# A helical minibinder against KhpA

An arginine stood at the edge of this site on KhpA, an RNA-binding protein from Candidatus Coatesbacteria, its charged side chain bordering a largely nonpolar face built from helices. A 67-residue minibinder laid its second and third helices across that face.

Target sequence: MITEYQTNEESKLEEMVKYIVSRVVDHPEMVMVQIDNENDIIHVTLEVDKNDLGKVIGRSGTTAWALRTLIQAVAMKLGKRASFKIVE

Starting binder: EEEEEEEIEELERRLSRAARREGVSEEEFEYMRSIAEDILPDMSPEIAREVYRAAYELLAKIAERRR

The structures were predicted, and every verdict on binding was computed from their interfaces rather than measured. Each design was made from the best binder so far, the reference, and its edits were carried forward only where stated.

## The rim around target R23, Y19 and T62

The first design was E28D+E50K. Binder E28 had lain against target R23 in a salt bridge, while E50 grazed target W65 and T69. The pair was expected to improve binding and became the reference. D28 kept the bridge and added a hydrogen bond to target Y19, while K50 stayed peripheral. The shorter acid plausibly fitted better, although neither edit was tested alone.

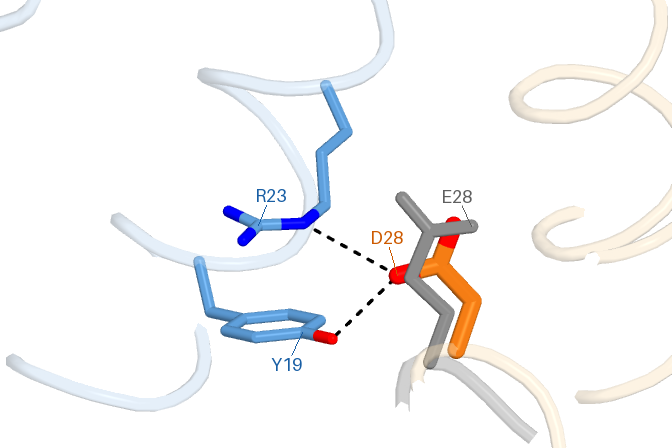
E28D beside target Y19 and R23, with the old side chain gray, the new one orange and target residues blue. Each close-up shows one of several predicted models, with close polar atoms joined by dashes; the description keeps to bonds found in a majority of the models.

E57Q neutralized a glutamate that hydrogen-bonded to target T62 and rested on T62 and A66. The binder likely ranked alongside the reference. Glutamine only brushed those residues, suggesting that the contacts were dispensable.

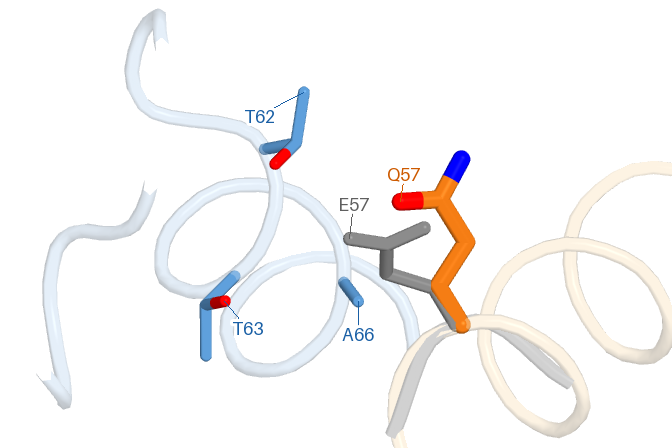
E57Q with target T62, T63 and A66.

Y31H+R53K changed a tyrosine lying on target M16 and Y19 and an arginine skimming target W65. The prediction was a neutral change. H31 held only Y19, K53 settled against W65, and the backbone of binder P41 hydrogen-bonded to target K77. Losses and gains may have cancelled.

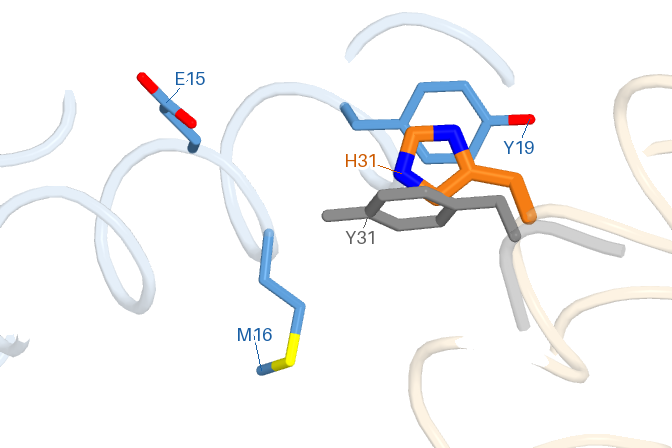
Y31H with target E15, M16 and Y19.

## The flanks at target K77 and D26

In D42Y+R65Q, the aspartate had formed a salt bridge with target K77, and the arginine had touched target V24 and V25, hydrogen-bonding to the latter's backbone. Against the reference, the design was computed to be better, and both edits were kept. Y42 lay against K77. Q65 retained the V24 contact and backbone bond and added hydrogen bonds to target D26 and K55, although binder E57 lost its bond to target T62 and its contact with A66. A ring suits lysine's aliphatic stem, and an amide can both donate and accept hydrogen bonds, so either edit could have helped.

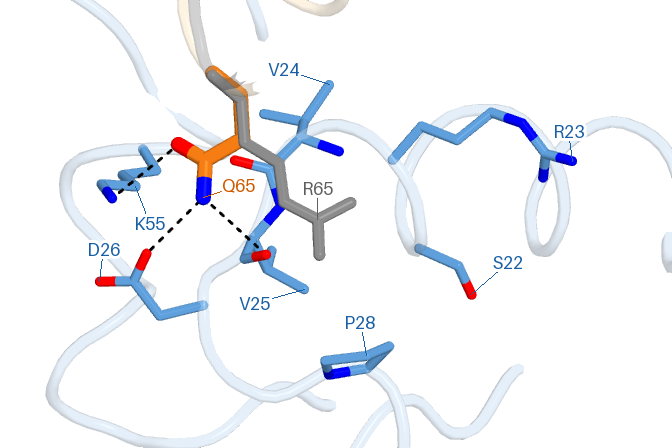
R65Q with target R23, V24, V25, D26 and K55.

E27K+Q65E altered that same glutamine, along with a glutamate lightly touching target Y19 and R23. It was expected to leave binding as it was. K27 grazed only Y19. E65 traded its hydrogen bonds for a salt bridge with target K55, while binder K61 reached K55 and binder R66 engaged target R23, perhaps an even exchange.

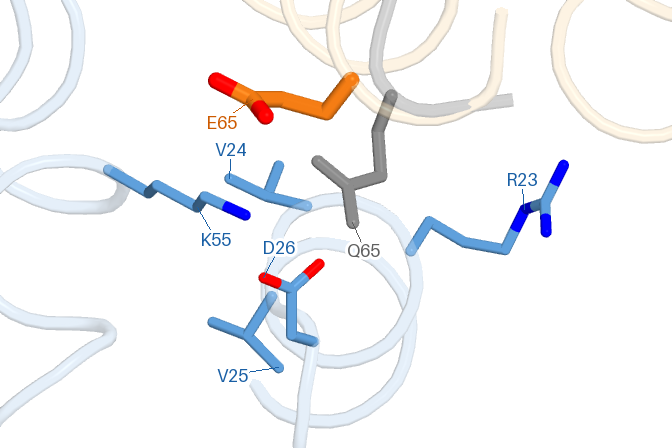
Q65E with target V24, V25, D26 and K55.

## The nonpolar center and its borders

V51S+I62F replaced a valine loosely facing target T69, L70 and A73 and an isoleucine against target R23. The binder was predicted to rank far below the reference. S51 remained loose and F62 spread over target I20, R23 and V24, but binder I39 lost target A73 and binder L58 lost target L67. The ring may have wedged the surfaces apart, or serine may have suited its greasy surroundings poorly.

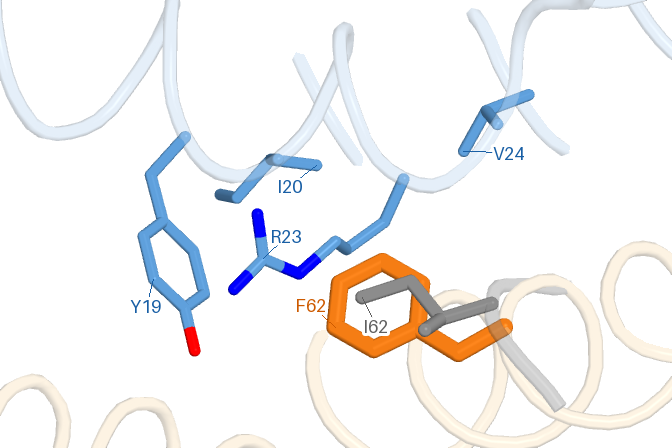
I62F with target Y19, I20, R23 and V24.

P41R+R53K changed a proline with no lasting target contact and an arginine now resting on target W65. The prediction was a much worse binder. R41 found no partner, K53 stayed on W65, and binder M43 gained target K77, none of which explained the drop. Since R53K had appeared in a neutral pair, suspicion fell on losing the proline, which may have shaped the end of helix 2.

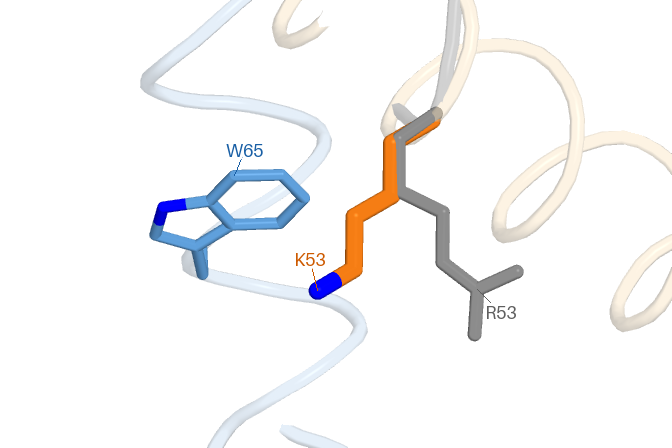
R53K with target W65.

In M32L+Y42G, the methionine had contacted target I20 and the tyrosine target K77. The computed result was worse than the reference. L32 still reached I20, whereas G42 made no stable contact. Losing the ring, or loosening the helix with glycine, seemed the likelier cause.

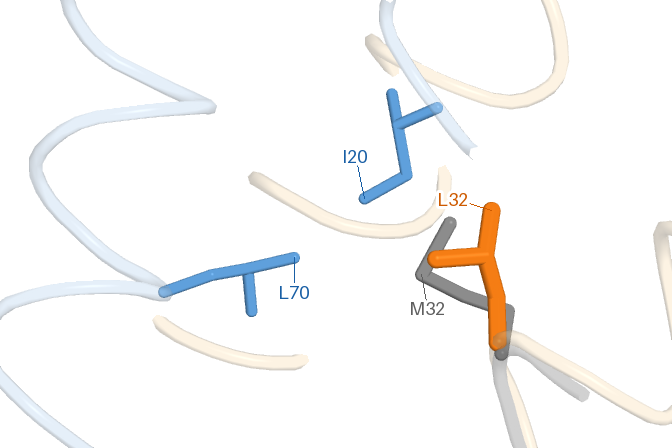
M32L with target I20 and L70.

D38N removed the charge from an aspartate paired with target K77. Binding was expected to stay the same. Asparagine only skimmed the lysine, so this salt bridge apparently contributed little.

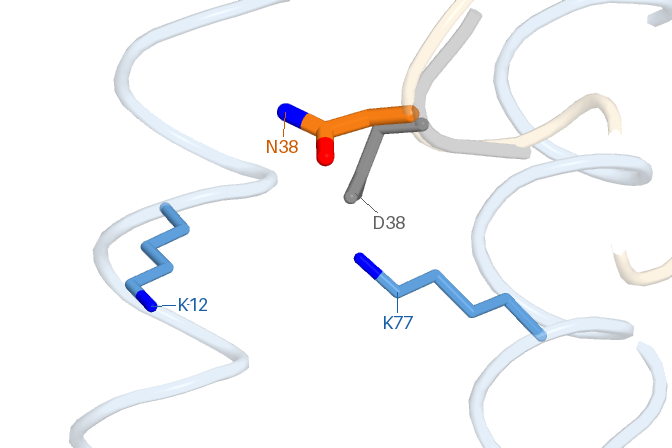
D38N with target K12 and K77.

L58M+R66E changed a leucine nestled among target I20, A66, L67 and L70, and an arginine near the like charge of target R23. The binder likely ranked below the reference. M58 exchanged L70 for target T63, and E66 scarcely met R23. Any relief of repulsion was probably outweighed by losing the branched leucine's fit.

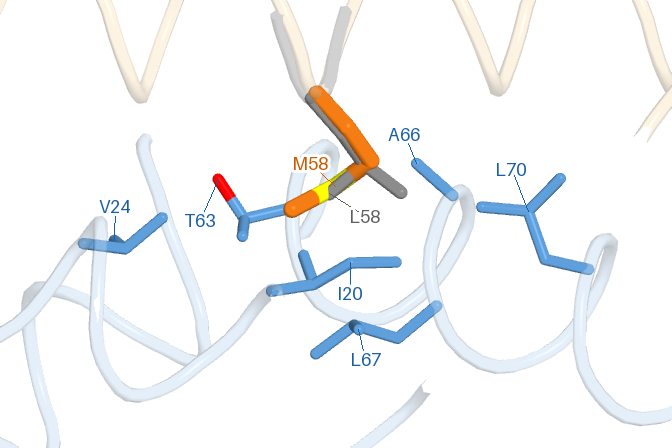
L58M with target I20, T63, A66, L67 and L70.

## Along the binder's two contact helices

Y56I replaced a helix 3 tyrosine that had no persistent contact with the target. Compared with the reference, it was predicted to be better, and it was carried forward. I56 had no target partner either, but neighboring binder E57 regained its hydrogen bond to target T62 and settled on T62 and A66. The benefit was presumably indirect, perhaps through the seating of the helix.

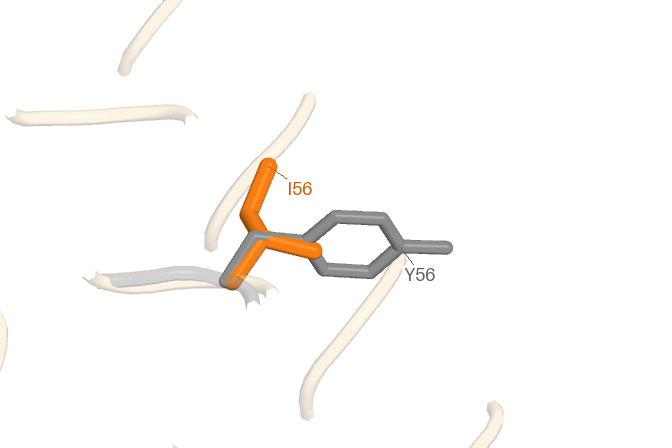
Y56I, with no target residue near enough to draw.

I35A+E46A trimmed an isoleucine touching target M16 and a glutamate without a target partner. This was modelled as a neutral change. A35 barely reached M16 and A46 stayed clear, suggesting that neither larger side chain was essential.

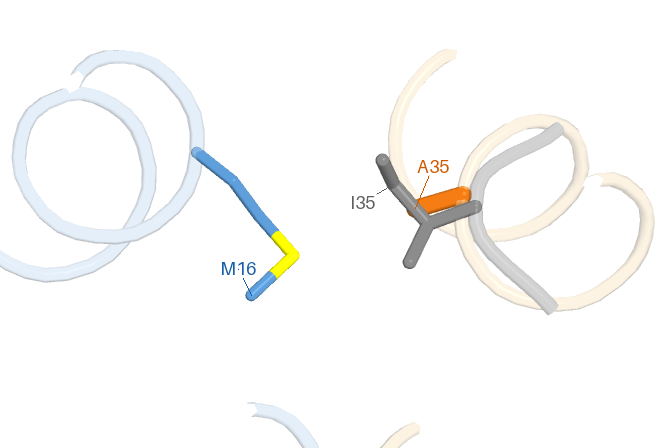
I35A with target M16.

E57L replaced the glutamate whose contacts with target T62 and A66 had returned. It was computed to be equivalent to the reference. Leucine touched only T62, without a hydrogen bond. Like E57Q, this argued against that bond alone explaining the gain from Y56I.

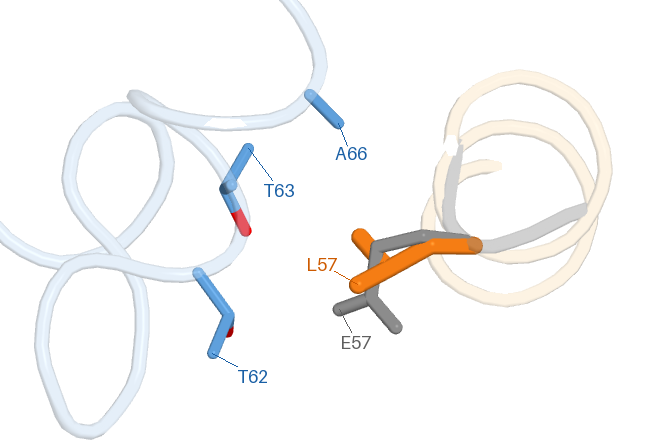
E57L with target T62, T63 and A66.

R66N removed the binder's positive charge near target R23. It was expected to leave binding unchanged. N66 made no regular contact, so the repulsion had probably been mild.

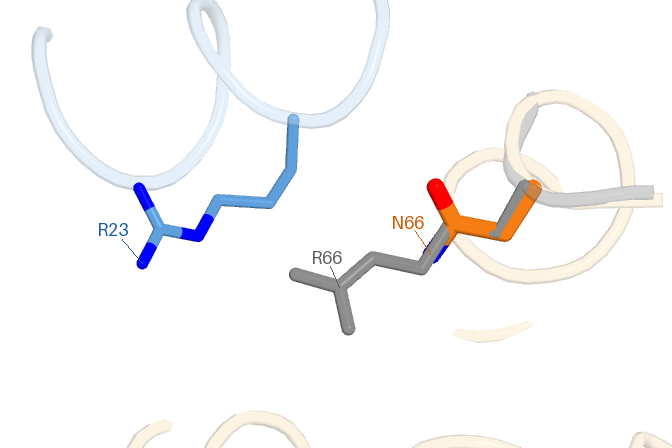
R66N with target R23.

## The face from target Y19 to K77

D28Y+V51H changed the aspartate linking target Y19 and R23 and the valine near target T69, L70 and A73. The binder was predicted to rank below the reference. Y28 moved onto target M16 and I20, and H51 met A73. The pose shifted: binder Y31 left target Y19 for K12, binder M32 left target I20 for L70, binder V24 reached target Y19, and binder E27 lost a salt bridge to target R23. Added bulk and lost polar anchors could both have displaced helix 2.

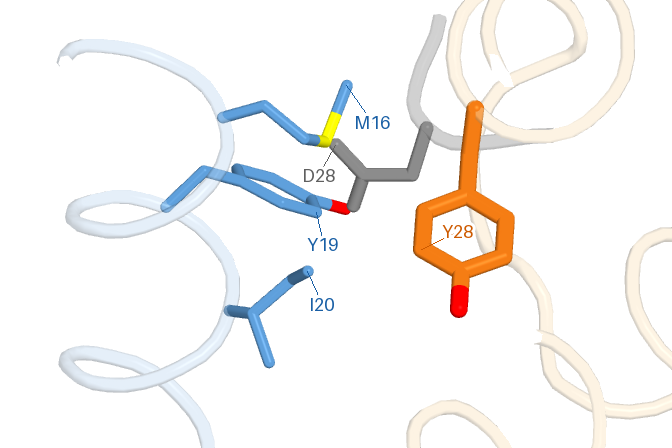
D28Y with target M16, Y19 and I20, the old binder superposed on the new pose.

L15I+Y42G changed a helix 1 leucine without a target partner and the tyrosine on target K77. The prediction was a far worse binder. Neither new residue held the target, and binder D38 lost its bridge to K77, although binder P41 and M43 picked up contacts there. Losing the tyrosine probably hurt, and β-branched isoleucine may also have disturbed the binder's fold.

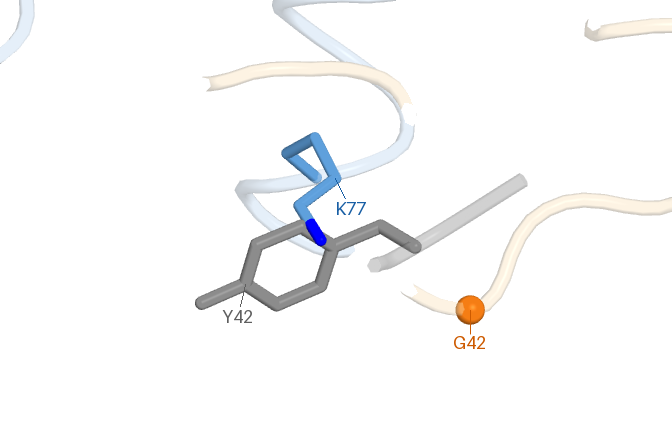
Y42G with target K77.

M32L+Y42G then recurred on the reference carrying I56, again replacing the residues on target I20 and K77. It was computed to be worse. L32 kept I20, G42 had no partner, and the binder's D38 bridge disappeared. New contacts from binder P41 and M43 to target K77, and from binder K61 to target T63, apparently did not compensate.

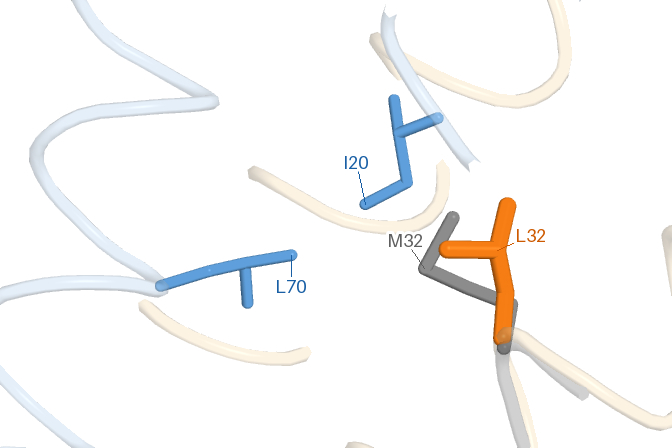
M32L beside target I20 and L70.

## The whole interface

The best design carried E28D+D42Y+Y56I+R65Q. It was predicted to bind far better than the start, with a confidently modelled interface.

Final binder: EEEEEEEIEELERRLSRAARREGVSEEDFEYMRSIAEDILPYMSPEIARKVYRAAIELLAKIAEQRR

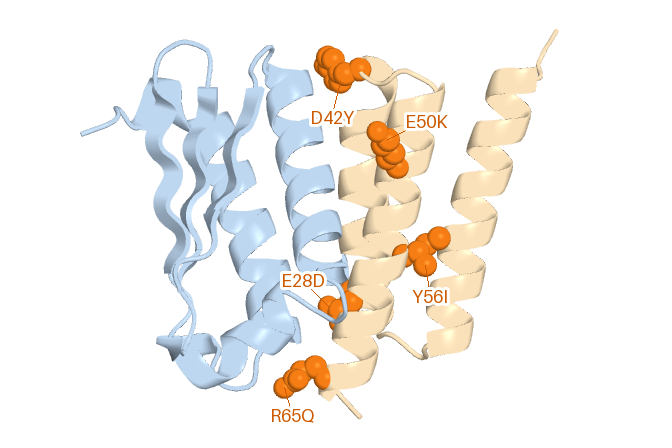
The final complex, with the target pale blue, the binder pale orange and side chains differing from the start as orange spheres.

The predictions favored a nonpolar center, with binder L58 among target I20, A66, L67 and L70, supported by binder M32, I39 and A54. Around it they favored a short acid at binder position 28 for target Y19 and R23, tyrosine at 42 against target K77, and glutamine or glutamate at 65 near target K55. Isoleucine outranked tyrosine at 56, the only gain traced to a single edit. Binder positions 31, 35, 38, 57 and 66 each tolerated at least one substitution.

The changes to avoid all came in pairs, so individual blame remained uncertain. Every design with glycine at binder position 42 fell back, as did those replacing P41 or L58 and those combining a polar residue at 51 with an aromatic ring at 28 or 62. On the nonpolar face, the predictions favored keeping the binder's compact, branched V51, L58 and I62.